The target is a C2 domain-containing protein-like sequence from Liliopsida, the monocots, and may represent one domain of a larger protein. The site is a helical stretch flanked by loops and a short piece of strand. The binder was a 122-residue nanobody, numbered here sequentially along its chain. All structures were computed, and every verdict on binding is a prediction from a modeled interface, not a measurement.

Target sequence: MFRSGTGRRTGQLKVRIIRGYNLAIRDIRSSDPYVVVKHNGSKQKTQVIKNNVNPEWNEDLKFSNLSPFEAVKITVFDKDRFSRDDSMGDAVVDILPLMEAAEMNSDDIPEDNSIVRTVMPNGINRLSTDSHVYWVDGKIIQDVVVRLNNVECGELELQLQWAKRS

Starting nanobody: EVQLQASGGGLVQAGGSLRLSCAASGSGIRASVMAWYRQSPGKERELVAKSFNGDTYNADSVKGRFTISNDAAKNTVDLQMNSLKPEDTAVYYCNAHVRQSRGSWVLVEDVWGQGTQVTVSS

In the starting model, the nanobody's CDR2 loop lay against target Pro68 and Phe69 and the helix from Leu96 to Glu103. CDR1 met the same helix, while CDR3 reached along it and across to target Arg117. Each mutant was made from the baseline, the best design so far, and its substitutions were kept only if predicted binding improved.

The first mutant carried p.Phe52Lys in CDR2. The phenylalanine had rested against target Pro68, Phe69, Leu96, Met99, Glu100 and Glu103. What this substitution did to predicted binding was weaken it greatly. No reliable pose emerged. Much of this patch is nonpolar, and a flexible, charged chain was probably a poor replacement for a ring, even with glutamates nearby.

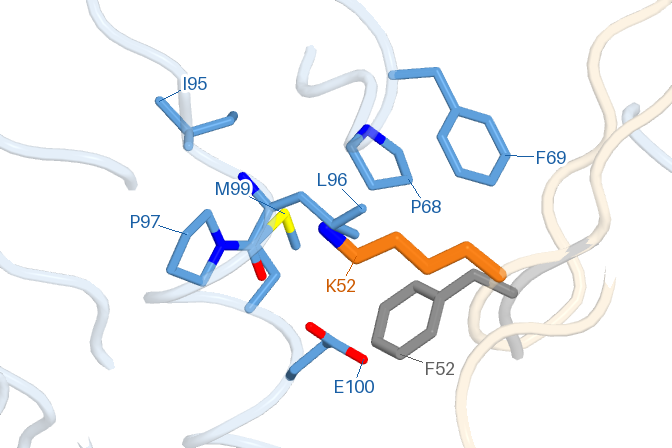
The p.Phe52Lys variant laid onto the earlier pose near target Pro68, Phe69, Leu96 and Met99, with the old side chain gray, the new one orange and target residues blue. These views use one predicted model apiece and draw its polar contacts as dashes; the discussion ignores those that don't recur across predictions.

Next came p.Leu107Tyr in CDR3, where leucine had leaned on target Arg117. This mutant's binding was predicted to be weaker than the baseline's. The nanobody shifted, and the tyrosine only grazed target Met104 and Val116. Binder Trp105 traded target Asp108 for Ser114, and a hydrogen bond to target Glu111 appeared elsewhere. The larger ring may not have fitted the leucine's place.

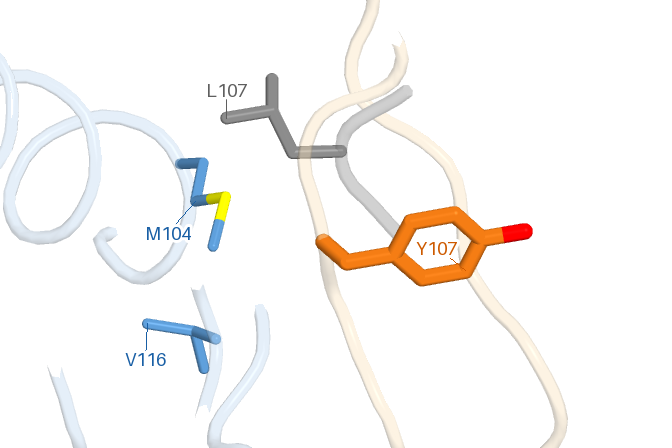
The p.Leu107Tyr substitution near target Met104 and Val116, with the old binder laid onto the new pose.

A double mutant combined p.Phe52Gln and p.Asn53Asp. Phe52 had covered the nonpolar patch, and Asn53 had hydrogen-bonded to target Glu103. In simulations of the complex, the mutant was predicted to bind far less favorably than the baseline. It found no dependable pose. Losing the ring and placing a carboxylate beside a glutamate were both plausible causes, and the pairing could not separate them.

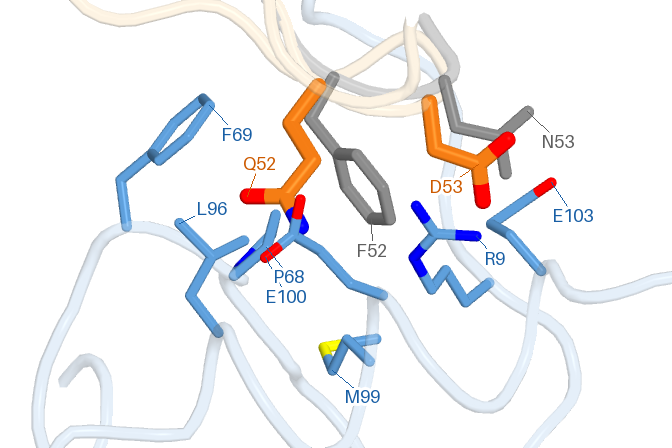
The p.Phe52Gln and p.Asn53Asp variant laid onto the earlier pose near target Phe69, Leu96, Met99 and Glu103.

In CDR1, p.Arg30Gly removed a side chain that had made no steady contact with the target. The prediction was a probable impairment. The pose moved, with the glycine brushing target Met1 and binder Ala24 and Ala31 meeting the target's N-terminus. The contacts did not explain the loss, though glycine may have loosened the loop.

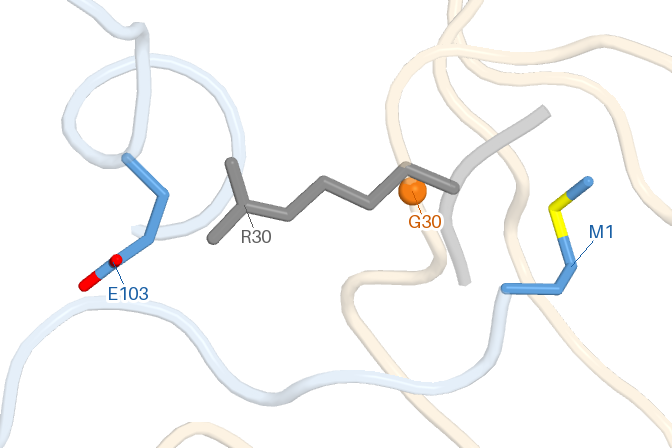
The p.Arg30Gly substitution with target Met1 and Glu103.

The substitutions p.Ser32Leu and p.Gly54Leu were made together. Ser32 had hydrogen-bonded to target Glu100, whereas Gly54 had scarcely reached target Ser4. Their effect was to weaken predicted binding. Leu32 lay against target Glu100 and Glu103, and Leu54 found no lasting partner. Binder Arg30 gained a salt bridge to Glu103, but binder Phe52 lost touch with target Leu96. Leucine cannot supply the serine's hydrogen bond, a likely cost, although neither change was isolated.

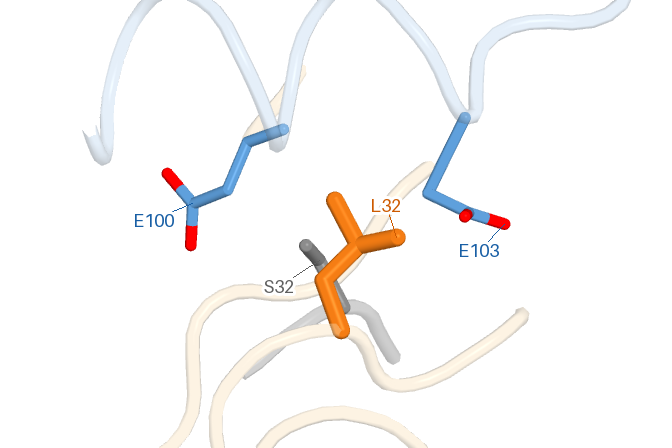
The p.Ser32Leu substitution with target Glu100 and Glu103.

Another pair was p.Gly54Gln with p.Arg99Ala, the latter in CDR3. Gly54 had been at the fringe near target Ser4, and Arg99 had only skimmed target Glu103, Met104 and Asn105. This mutant's modeled binding was stronger than the baseline's, and it became the new baseline. Gln54 merely grazed target Thr6, while Ala99 settled against target Met104. In the shifted pose, binder Arg30 also lay against Met104 and hydrogen-bonded to its backbone. Trimming a long side chain may have let the loops close around the methionine, but the gain could be credited only to the pair.

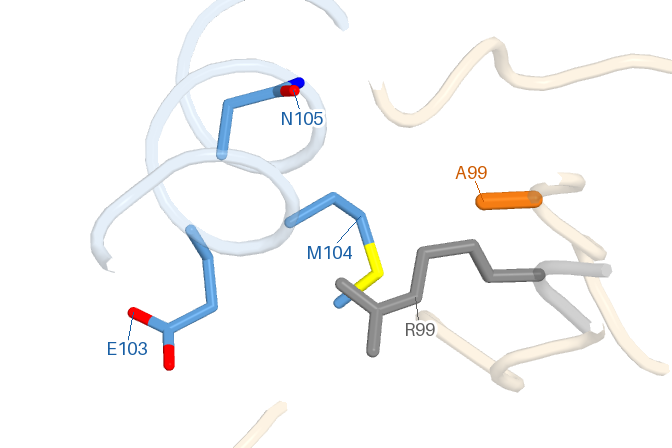
The p.Arg99Ala substitution with target Glu103, Met104 and Asn105.

On this background, p.Ser32Asn replaced a serine that hydrogen-bonded to target Glu100 and also touched Met104. In simulation, the mutant was predicted to bind less favorably than the baseline. Asparagine kept only the Met104 contact, and binder Trp105 lost a backbone hydrogen bond to target Asn105. Polarity alone was apparently insufficient, perhaps because the bond to Glu100 needed serine's short reach.

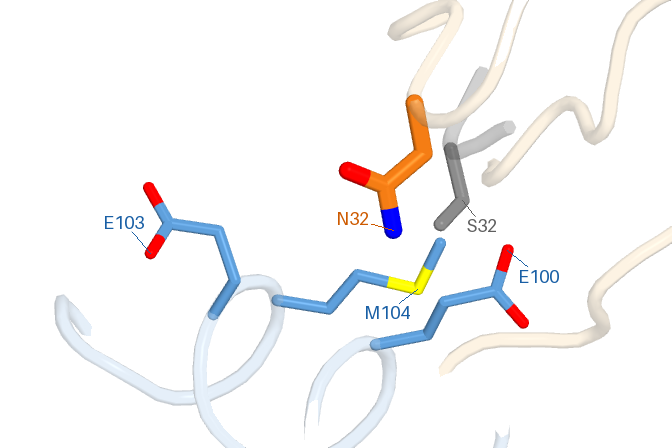
The p.Ser32Asn substitution with target Glu100, Glu103 and Met104.

The substitution p.Arg30Ile altered the arginine that now lay on target Met104 and bonded to its backbone. The prediction was a probable impairment of binding. The pose shifted, isoleucine made only glancing contact with target Phe2 and Met104, and CDR3 lost contacts with target Pro110 and Val116. The missing hydrogen bond may have contributed, but it could not be the whole account, since glycine had also fared poorly here before that bond existed.

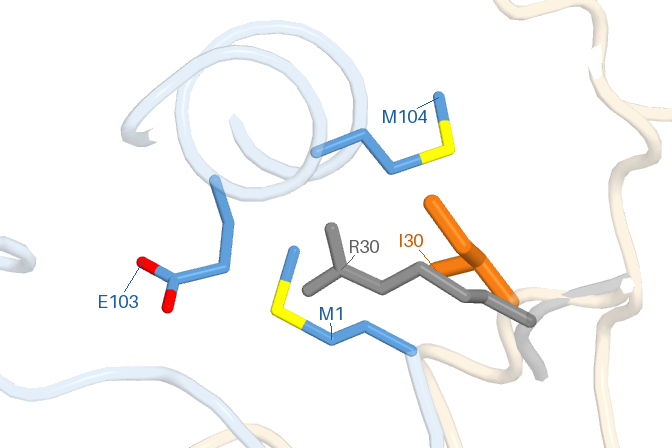
The p.Arg30Ile substitution with target Met1, Glu103 and Met104.

In CDR3, p.Trp105Met replaced a tryptophan that rested on target Met104 and made a backbone hydrogen bond with target Asn105. What it did to computed binding was weaken it. The methionine hardly reached target Ile115, and as the nanobody moved, binder Arg30 and Ser32 lost contacts with the helix. The broad indole had probably helped hold the loop in position.

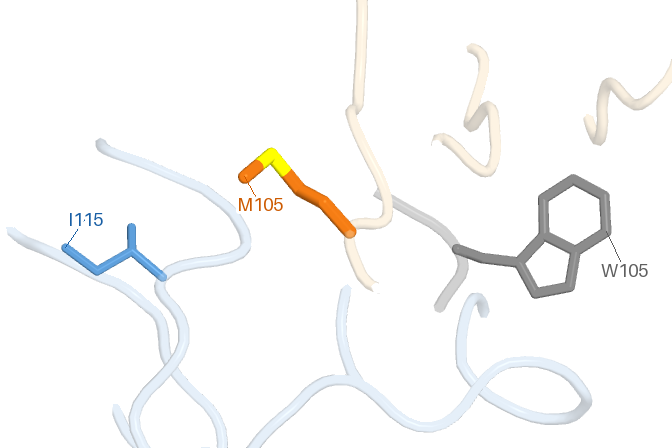
The p.Trp105Met substitution near target Ile115, with the old binder laid onto the new pose.

The pair p.Phe52Ile and p.Asn53Arg changed the ring on the nonpolar patch and the asparagine bonded to target Glu103. Binding was predicted to be much weaker than the baseline's. No credible pose was found. Isoleucine is hydrophobic but lacks a flat aromatic face, and arginine may have been too bulky despite its complementary charge. Either could have been responsible.

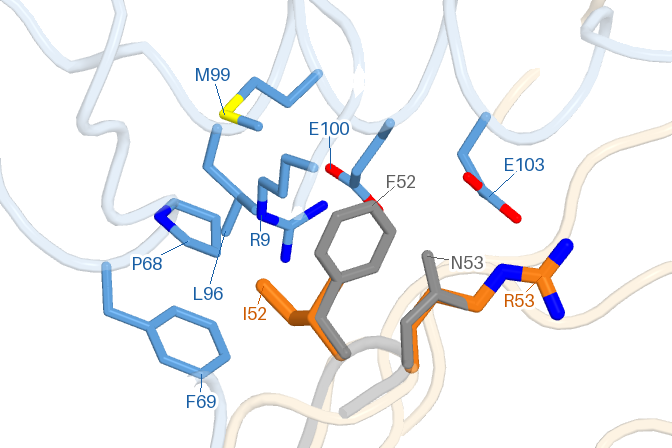
The p.Phe52Ile and p.Asn53Arg variant laid onto the earlier pose near target Phe69, Leu96, Met99 and Glu103.

Further along CDR2, p.Asp55Arg was combined with p.Thr56Ile. Asp55 had formed a salt bridge with target Arg9 and sat against Pro68 and Phe69, while Thr56 had just brushed Phe69. In simulations, the mutant's computed binding was far less favorable than the baseline's. The model could not place it with confidence. Reversing the charge opposite Arg9 was the likelier cause, though the isoleucine was not tested alone.

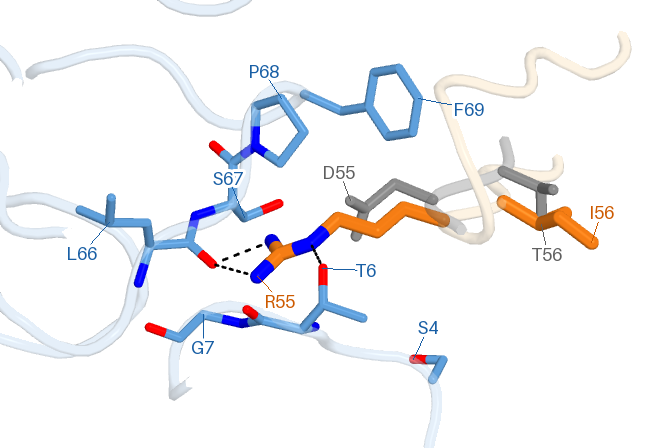
The p.Asp55Arg and p.Thr56Ile substitutions with target residues including Ser67, Pro68 and Phe69.

With p.Ser32Arg, a long cationic chain replaced the serine that met target Glu100 and Met104. The prediction was a severe impairment. Arg32 hydrogen-bonded to the backbone of target Glu103 instead, and binder Arg30 lost its hold on Met104. A salt bridge between binder Glu109 and target Arg117 did not compensate. Like leucine and asparagine, arginine gave up the bond to Glu100, suggesting that size mattered more here than charge.

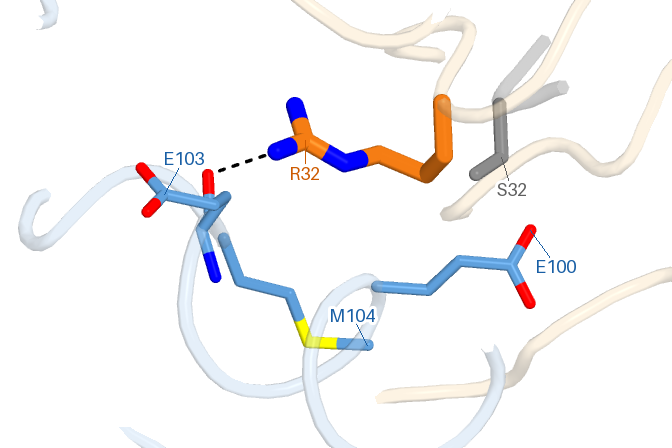
The p.Ser32Arg substitution with target Glu100, Glu103 and Met104.

Next, p.Ser51Ala accompanied p.Leu107Ser. Ser51 had lightly touched target Phe69. Leu107 had lain against target Glu100 and Arg117, its backbone hydrogen-bonded to that of Val116. The substitutions greatly weakened predicted binding. Ala51 kept the faint contact, but Ser107 had no steady partner, and binder Trp105 came away from target Met104 and Asn105. Loss of the leucine's bulk probably unseated CDR3, although a contribution from Ala51 could not be excluded.

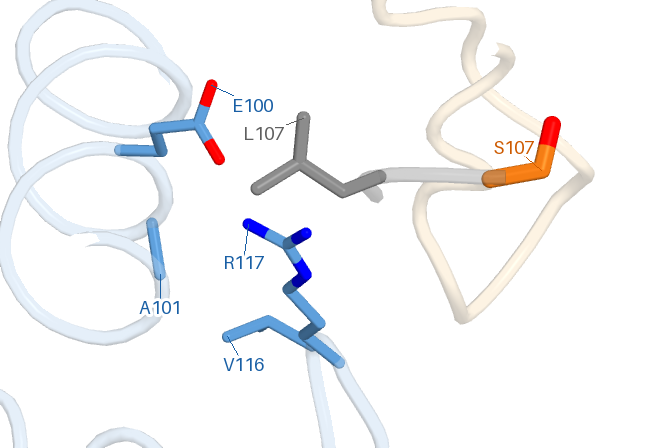
The p.Leu107Ser substitution with target Glu100, Ala101, Val116 and Arg117.

The substitution p.Phe52Trp changed the residue spanning target Pro68, Phe69 and the helix. This mutant's predicted binding was stronger than the baseline's, and it was carried forward. Tryptophan retained all of the phenylalanine's partners. Elsewhere, binder Leu107 gained target Ala101 and binder Ser32 lost target Met104. A larger aromatic face probably covered the same patch more fully, consistent with the loss of the pose in every nonaromatic mutant at this position.

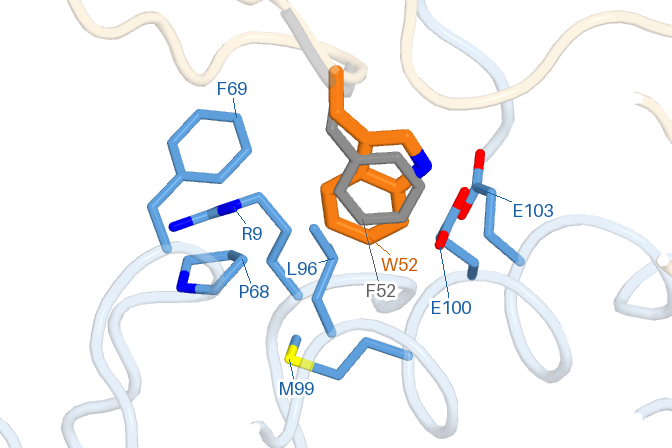
The p.Phe52Trp substitution with target Pro68, Phe69, Leu96, Met99, Glu100 and Glu103.

Then p.Trp105Ile replaced the CDR3 tryptophan that engaged target Met104 and Asn105. In the modeled complex, the mutant was predicted to bind far less favorably than the baseline. Isoleucine only grazed target Ile115, the pose shifted, and neighboring CDR3 residues lost contacts with target Pro110, Val116 and Glu100. As with methionine, hydrophobicity alone did not seem to reproduce the indole's fit.

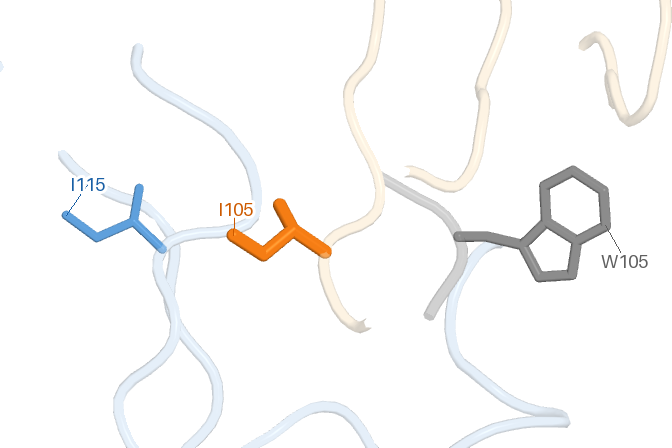
The p.Trp105Ile substitution near target Ile115, with the old binder laid onto the new pose.

Another mutant joined p.Asn53Asp with p.Leu107Phe. Asn53 had rested on target Glu103, and Leu107 had engaged target Glu100, Ala101, Val116 and Arg117. The computed result was a large impairment. In a shifted pose, Asp53 formed a salt bridge with target Arg8, while Phe107 only skimmed target Ile115 and Val116. Binder Val33 lost target Glu100, and binder Trp105 lost target Met104. The poor seating of Phe107 echoed that of tyrosine, but the aspartate may also have drawn the nanobody out of place.

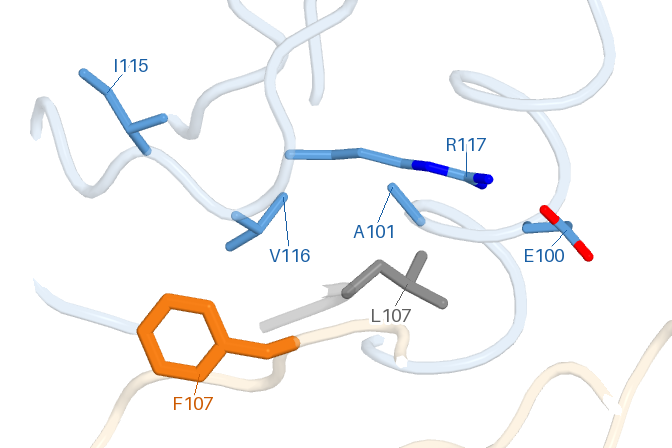
The p.Leu107Phe substitution with target Glu100, Ala101, Ile115, Val116 and Arg117.

The substitution p.Trp105His put a smaller, polar ring in place of the indole lying on target Met104. Its predicted effect was to weaken binding. Histidine hydrogen-bonded to the backbone of target Ile115, but the pose moved, separating binder Val33 from target Glu100 and binder Tyr57 from target Phe69. All three replacements at this position left Met104 and displaced the nanobody, suggesting that the full indole was needed.

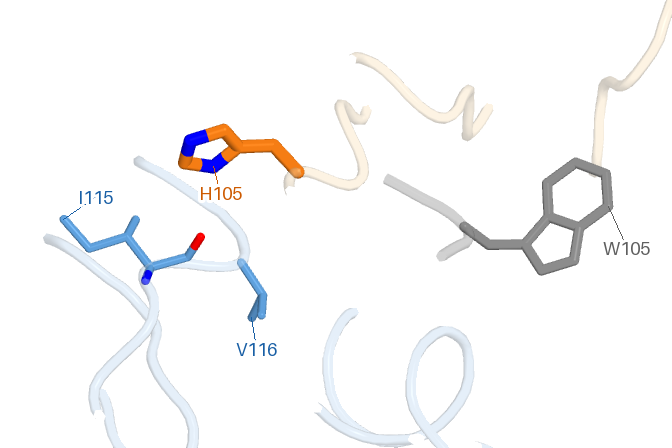
The p.Trp105His substitution near target Ile115 and Val116, with the old binder laid onto the new pose.

The best design overall carried p.Phe52Trp, p.Gly54Gln and p.Arg99Ala. It was predicted to bind far better than the starting nanobody, with moderate confidence in the modeled interface.

Final nanobody: EVQLQASGGGLVQAGGSLRLSCAASGSGIRASVMAWYRQSPGKERELVAKSWNQDTYNADSVKGRFTISNDAAKNTVDLQMNSLKPEDTAVYYCNAHVAQSRGSWVLVEDVWGQGTQVTVSS

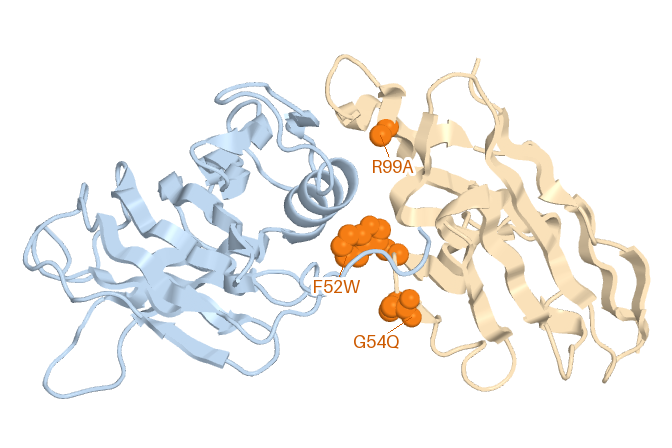
The whole final complex, with the target pale blue, the binder pale orange and the side chains that differ from the start as orange spheres.

For this target, the predictions favored a large aromatic residue at binder position 52, tryptophan above phenylalanine, covering target Pro68, Phe69, Leu96 and Met99. They favored a small serine at binder position 32, hydrogen-bonded to target Glu100, which binder Val33 and His97 also engaged. Around target Met104, they favored binder Trp105 and Arg30, together with Ala99, whose benefit was seen only alongside Gln54. Leucine suited binder position 107, where the backbone paired with target Val116. On evidence from double mutants alone, binder Asp55 was best kept opposite target Arg9, and Asn53 beside target Glu103.

The predictions disfavored nonaromatic residues at binder position 52, longer side chains at 32, smaller ones at 30 and 105, aromatic rings or serine at 107, and probably a positive charge at 55. New hydrogen bonds and salt bridges did not rescue predicted binding when they came with the loss of established contacts along the helix.